The target is the DNA polymerase beta-like region from Methanospirillum hungatei.

Target sequence: MYVKNIQEIPLNNSRIKDAIERYLTLIRKKYEDRIEEFILYGSVARSENNEKSDVNLLTIGTDDSCEVEFDIIGLSFDVFMETGIDISPKYRSRKQFDEYCSFSFLQNVIHDGVRIA

Starting minibinder: MSISERRVLLLRFFMYFRGEIKDVTPKQMMKMSYEQLRDIAEKVVAKINVEEQPEKVQEMIKKIFN

This is the structural model for those sequences.
Amino acid sequence: MYVKNIQEIPLNNSRIKDAIERYLTLIRKKYEDRIEEFILYGSVARSENNEKSDVNLLTIGTDDSCEVEFDIIGLSFDVFMETGIDISPKYRSRKQFDEYCSFSFLQNVIHDGVRIA
Amino acid sequence: MSISERRVLLLRFFMYFRGEIKDVTPKQMMKMSYEQLRDIAEKVVAKINVEEQPEKVQEMIKKIFN
């Protein structure tokens, strides 16, 4: 599933949507041209979440460095402190994503995911 | 809570307290084991006043060490 805007995701929970939008805004503000896409996956993407479910987000970017990965971990905590919504971030470069896409983790992300431009 | 989940909490801890950790870069932290990160976190906790931290920060610290 592909959406241009996080608010178009078929989720009833507006607090989750608002938290994701805040998180994506923070990442794009810092890394805009180096971020290719986001993928929402896991129970929230399947509409199987409960109040204890994490919001799983994969960020795909051009950088092979760990700098983006470390920053998104910090930004996810900032969003948690602001909103109470716990976003579990993952990062892969486009190269890493393409290289490991046949492995079980990324196969699950591709199978369940909602792709956000 | 699994070891990999505790590792993510430790990295959040280090991002929040990065002013207390001047001798270790983010690149080095990403390469460290859970045990190495936990040992550094224990030293940081010993230097801070946990009771003065925001509630969500106190909860994060409890999850890391409990």
């Amino acid at each position: 599933m592909y959406v241009k805007n996080i608010q178009e995701i078929p989720l009833n929970n507006s607090r989750i949507k608002d938290a994701i939008e805040r998180y994506l805004t923070l990442i794009r503000k810092k890394y805009e041209d180096r971020i290719e896409e986001f993928i929402l996956y896991g129970s929230v993407a399947r509409s199987e979440n409960n109040e204890k479910s994490d919001v799983n987000l994969l960020t795909i970017g051009t950088d092979d460095s760990c700098e983006v990965e470390f920053d998104i971990i910090g930004l996810s905590f900032d969003v948690f402190m602001e909103t109470g919504i716990d976003i579990s971030p993952k990062y892969r470069s486009r190269k890493q994503f393409d290289e490991y896409c046949s492995f079980s983790f990324l196969q699950n992300v591709i199978h369940d995911g909602v792709r956000i431009a | 809570m699994s070891i990999s989940e505790r590792r993510v909490l430790l990295l959040r801890f280090f991002m929040y307290f990065r002013g207390e950790i001047k001798d270790v870069t983010p690149k080095q932290m990403m390469k460290m084991s859970y045990e190495q990160l936990r040992d550094i976190a224990e030293k940081v906790v010993a230097k801070i006043n946990v009771e003065e931290q925001p509630e969500k920060v106190q909860e994060m610290i409890k999850k890391i060490f409990n």

All structures and mutation effects described here come from computation, and none is measured by experiment.

## Mutant 1: position 60

With methionine 60 to leucine, the binder's interface with the target is predicted to become weaker. The mutation puts a branched side chain in place of a flexible one in helix 4. Neither the starting design nor the mutant docks convincingly, so no contact explains the drop.

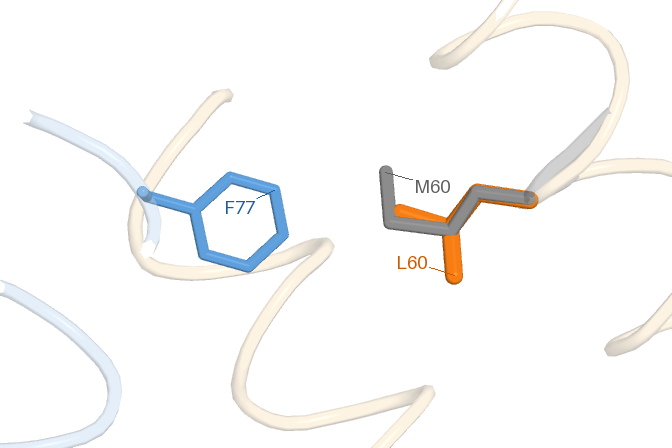
Methionine 60 to leucine near target Phe77, with the old binder laid onto the new pose, the old side chain gray, the new one orange and target residues blue. In every panel, a dashed line is a polar contact in that particular model; a bond that most other predictions lack is treated as absent in the text.

## Mutant 2: position 12

Predicted binding after arginine 12 to glutamine is worse than that of the working design, still the starting sequence. Helix 1 loses a positive charge, but with both placements uncertain, the loss cannot be tied to any target residue.

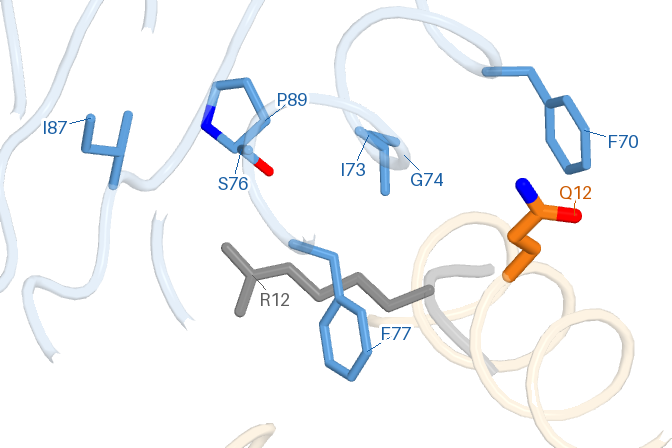
Arginine 12 to glutamine, with target Ile73, Ser76, Phe77 and Ile87.

## Mutant 3: position 30

Here is what methionine 30 to valine does: it lowers predicted affinity. Valine is shorter and generally less favorable in a helix, which might matter in binder helix 2, but there is no dependable complex to check this against.

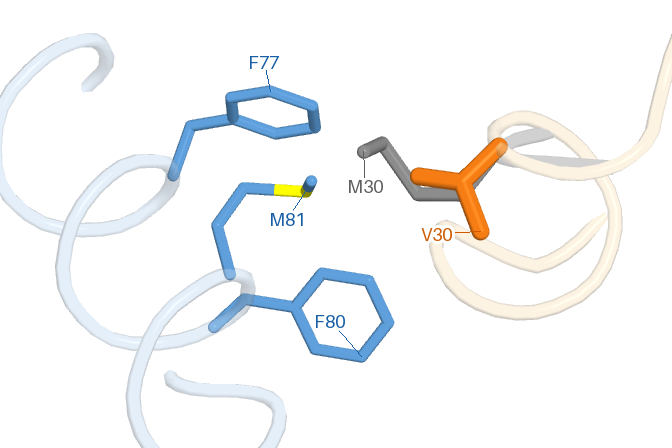
Methionine 30 to valine near target Phe77, Phe80 and Met81, with the old binder laid onto the new pose.

## Mutant 4: position 12

Arginine 12 to glycine is classed as affinity-reducing in the predictions. Like glutamine, glycine gives up arginine's charge and reach, a possible common cause. The binder's position on the target remains unresolved.

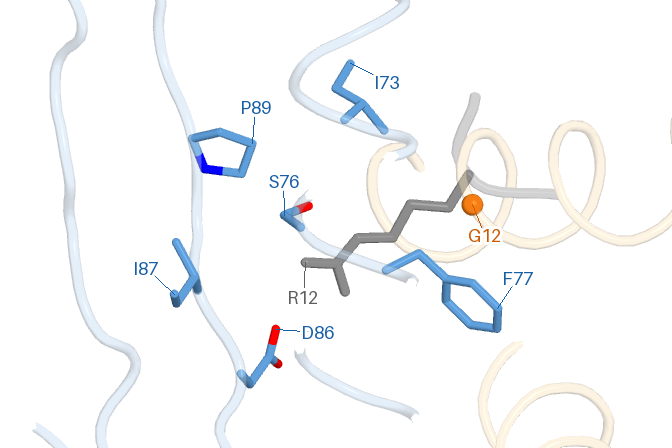
Arginine 12 to glycine, with target Ser76, Phe77, Asp86 and Ile87.

## Mutant 5: position 16

The thing to know about tyrosine 16 to leucine is that it weakens the modelled interaction. Helix 1 loses an aromatic ring and a hydroxyl, though neither version docks well enough to show what they might touch.

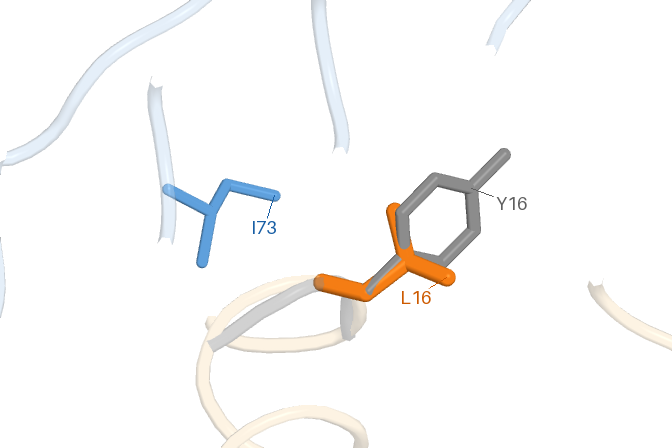
Tyrosine 16 to leucine near target Ile73, with the old binder laid onto the new pose.

## Mutant 6: position 11

Leucine 11 to isoleucine gives a large gain in predicted affinity. The binder now takes up a well-defined position, with Ile11 in helix 1 resting against Phe70 and Ile73 on a target helix. The two side chains are isomers, so the likely difference is shape: branching nearer the backbone may fit this hydrophobic patch better. This mutant becomes the working design.

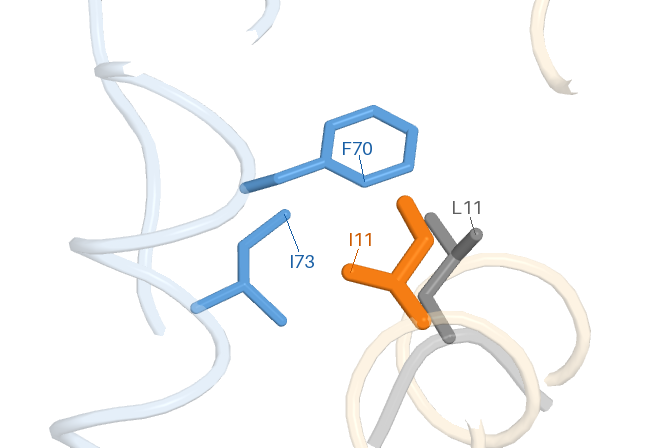
Leucine 11 to isoleucine, with target Phe70 and Ile73.

## Mutant 7: position 8

With valine 8 to tryptophan, the interface is expected to become much weaker. Val8, in helix 1, sits against Pro89 on a target strand, whereas the mutant has no reliable placement. The large indole ring probably cannot fit where valine does.

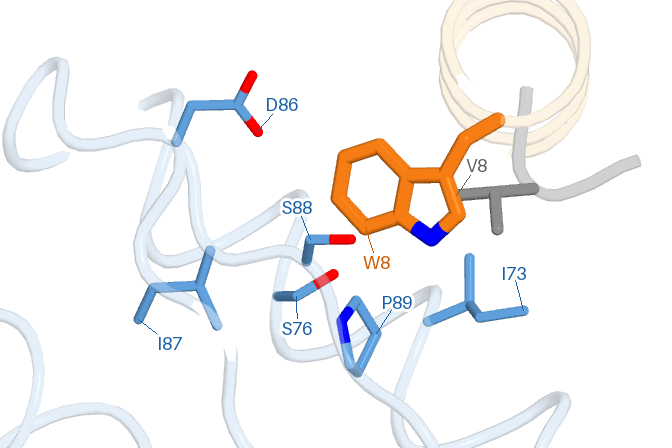
Valine 8 to tryptophan, with target Ile73, Ile87 and Pro89.

## Mutant 8: position 7

Computed binding after arginine 7 to glutamate is far worse than that of the working design. Arg7 forms a salt bridge from helix 1 to target Glu69. Reversing the charge presumably turns attraction into repulsion, and the binder no longer docks convincingly.

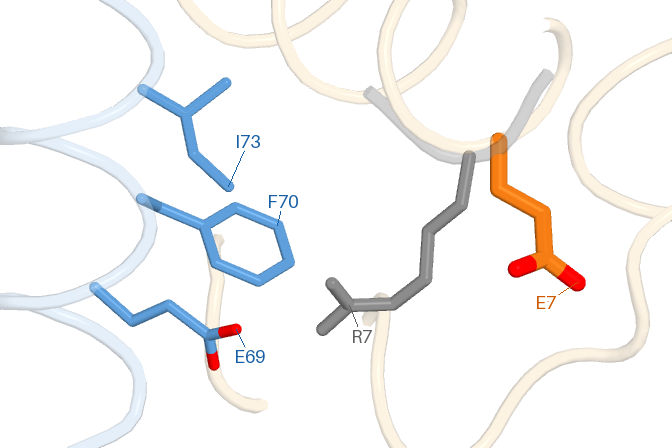
Arginine 7 to glutamate near target Glu69, Phe70 and Ile73, with the mutant laid onto the earlier design's pose.

## Mutant 9: position 57

Valine 57 to phenylalanine sharply lowers predicted affinity. Val57, in helix 4, lies against target Phe77, and the mutant loses its defined placement. Since both side chains are hydrophobic, the added bulk is the likely problem.

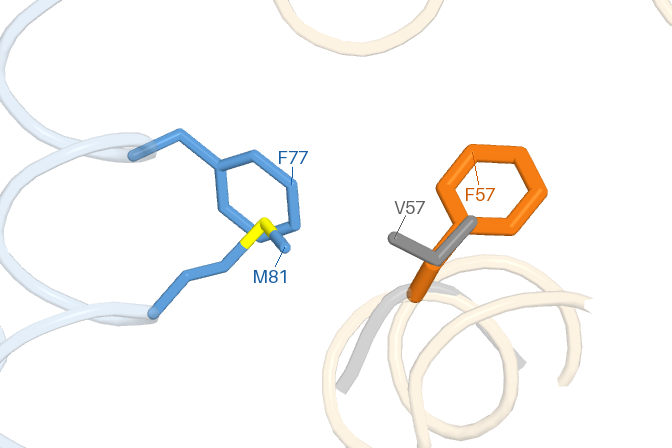
Valine 57 to phenylalanine near target Phe77 and Met81, with the mutant laid onto the earlier design's pose.

## Mutant 10: position 56

Lysine 56 to leucine is classed as strongly affinity-reducing in the model. Lys56, in helix 4, leans on target Phe80 and Met81, and with leucine the docking becomes uncertain. Lysine's long carbon chain may cover these residues while keeping its charged tip in water, which leucine cannot imitate.

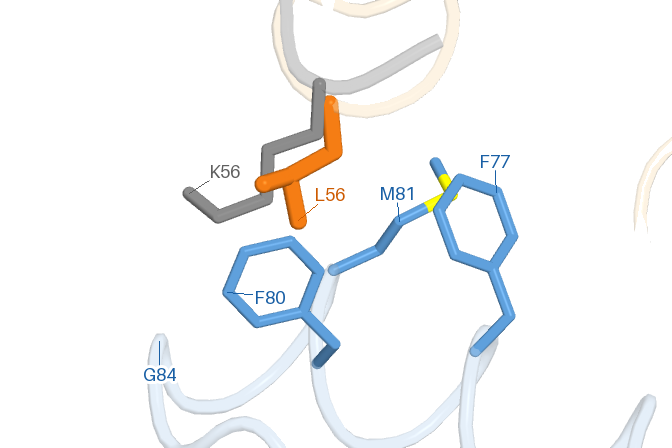
Lysine 56 to leucine near target Phe80 and Met81, with the mutant laid onto the earlier design's pose.

## Mutant 11: position 18

The thing to know about arginine 18 to lysine is that it strengthens the predicted interaction. This helix 1 position stays positively charged and makes no persistent contact with the target in either form, so the contacts leave the gain unexplained. Lys18 joins Ile11 in the working design.

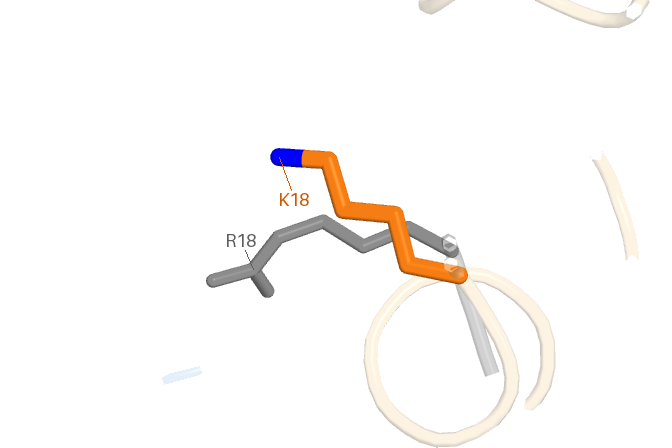
Arginine 18 to lysine, with no target residue close enough to draw.

## Mutant 12: position 16

Tyrosine 16 to alanine gives a large loss in predicted affinity. In the working design, Tyr16 lies against target Phe77 and Met81; with alanine, no dependable complex forms. Leucine also fared worse here in the starting sequence, which suggests that the broad ring matters.

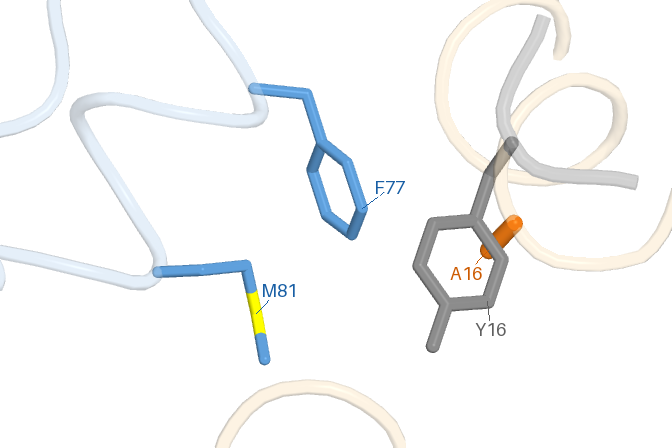
Tyrosine 16 to alanine, with target Phe77 and Met81.

## Mutant 13: position 4

With serine 4 to threonine, the modelled interface becomes much weaker. Ser4, early in helix 1, only grazes Lys90 on a target strand, yet the mutant cannot be placed with confidence. So light a contact does not account for an effect this large.

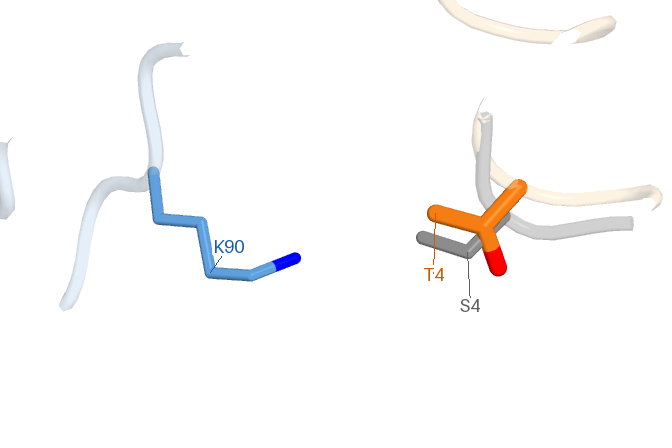
Serine 4 to threonine, with target Lys90.

## Mutant 14: position 56

Expected binding after lysine 56 to isoleucine is far worse than that of the working design. As with leucine, the docking that holds Lys56 against target Phe80 and Met81 gives way to an uncertain one. Lysine's length, flexibility or charge seems to count for more than added hydrophobicity.

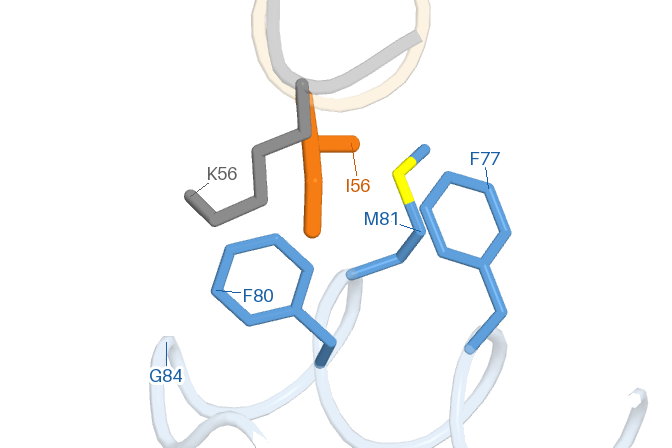
Lysine 56 to isoleucine near target Phe80 and Met81, with the mutant laid onto the earlier design's pose.

## Mutant 15: position 15

Here is what methionine 15 to tyrosine does: it raises predicted affinity. Met15, in helix 1, covers target Phe70 and Gly74. Tyrosine keeps those contacts and extends to target Asp78, touching it and forming a hydrogen bond. Glycine's lack of a side chain plausibly leaves room for the ring, while the hydroxyl suits a carboxylate.

Other contacts shift too and may contribute. Binder Phe14 meets target Phe70 and binder Met30 meets target Glu69, while binder Pro26 leaves target Cys66 and Glu67. Tyr15 is carried into the working design.

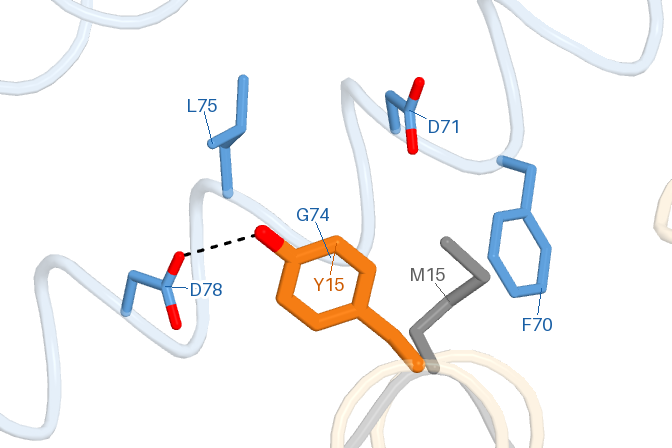
Methionine 15 to tyrosine, with target Phe70, Gly74 and Asp78.

## Mutant 16: position 60

Methionine 60 to leucine is classed this time as affinity-neutral in the predictions. Both side chains rest on target Phe77, so either hydrophobic shape appears to serve in this complex. The same mutation hurt the poorly docked starting design, showing that an outcome can depend on the surrounding sequence. Met60 stays.

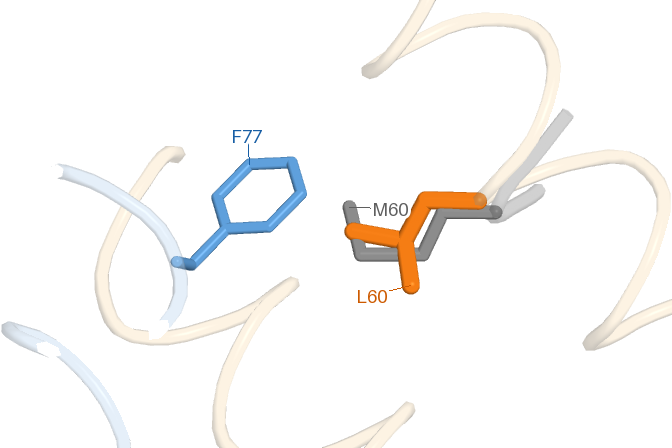
Methionine 60 to leucine, with target Phe77.

## Mutant 17: position 40

The thing to know about isoleucine 40 to valine is that it leaves the computed interaction about the same. Neither residue keeps up a contact with the target from helix 3, and the binder seems to tolerate one carbon fewer there. The working design retains Ile40.

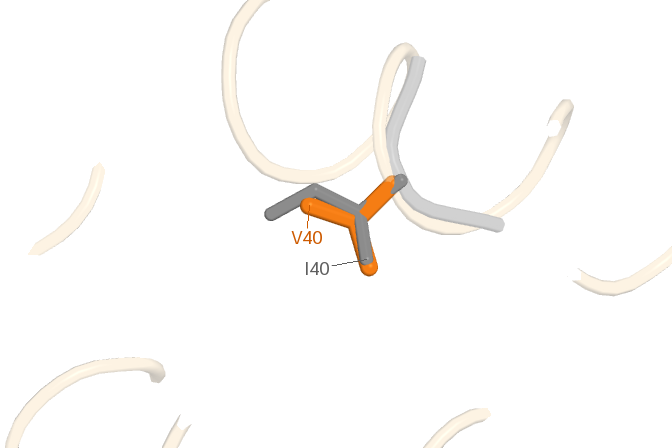
Isoleucine 40 to valine, with no target residue close enough to draw.

## Mutant 18: position 12

Arginine 12 to methionine gives a loss in predicted affinity. Arg12 lies along target Ile73, Ser76 and Phe77, hydrogen bonds to Ser76 and the Ile87 backbone, and forms a salt bridge with Asp86 in a target loop. Methionine keeps Ile73 and Phe77 and picks up Pro89, but loses Ser76 and all those polar bonds. Together with the glutamine and glycine results, this suggests that the position needs arginine's charged, hydrogen-bonding tip. Arg12 stays.

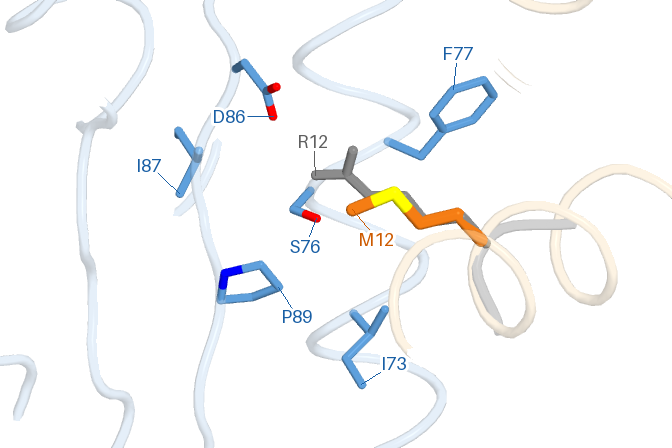
Arginine 12 to methionine, with target Ile73, Ser76, Phe77, Asp86, Ile87 and Pro89.

## What this target wants

The best design combines leucine 11 to isoleucine, arginine 18 to lysine and methionine 15 to tyrosine. It docks with confidence and is predicted to bind far better than the start.

Final sequence: MSISERRVLLIRFFYYFKGEIKDVTPKQMMKMSYEQLRDIAEKVVAKINVEEQPEKVQEMIKKIFN

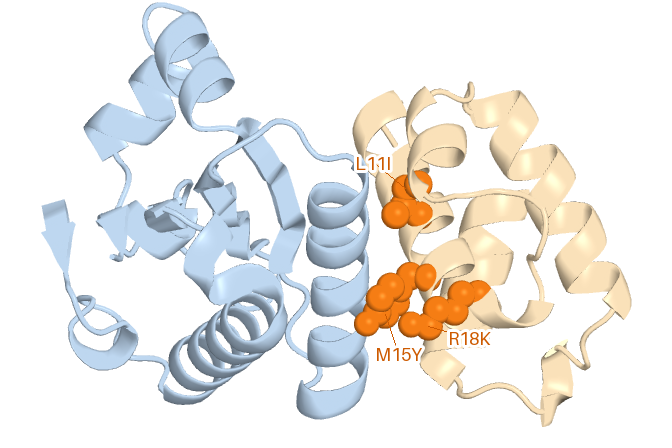
The final complex, with the target pale blue, the binder pale orange and the side chains that differ from the start as orange spheres.

The predictions favor hydrophobic cover along the target's helical surface from Cys66 to Met81. Target Phe70 is met by binder Ile11, Phe14, Tyr15, Pro26 and Met29, while target Phe77 is met by binder Arg12, Tyr16, Val57 and Met60. Shape appears to matter: the preferences are isoleucine at binder position 11, an aromatic ring at 16, and compact valines at 8 and 57. Position 60 accepts methionine or leucine in the improved design.

Beside that surface, the predictions favor polar partners for the target's acidic residues: binder Arg12 for Asp86 and binder Tyr15 for Asp78. They also favor keeping binder Lys56 over target Phe80 and Met81. Binder Arg7 is preferred to glutamate, although its salt bridge to target Glu69 is not among the final contacts. Ser4 and Lys18 are favored in the binder for reasons the contacts do not reveal.

The models argue against large aromatics at binder positions 8 and 57, a negative charge at 7, uncharged replacements at 12, smaller side chains at 16, and branched hydrophobic residues at 56. Binder Glu5 remains close to the like-charged target Asp54, a possible repulsion that no mutant tests.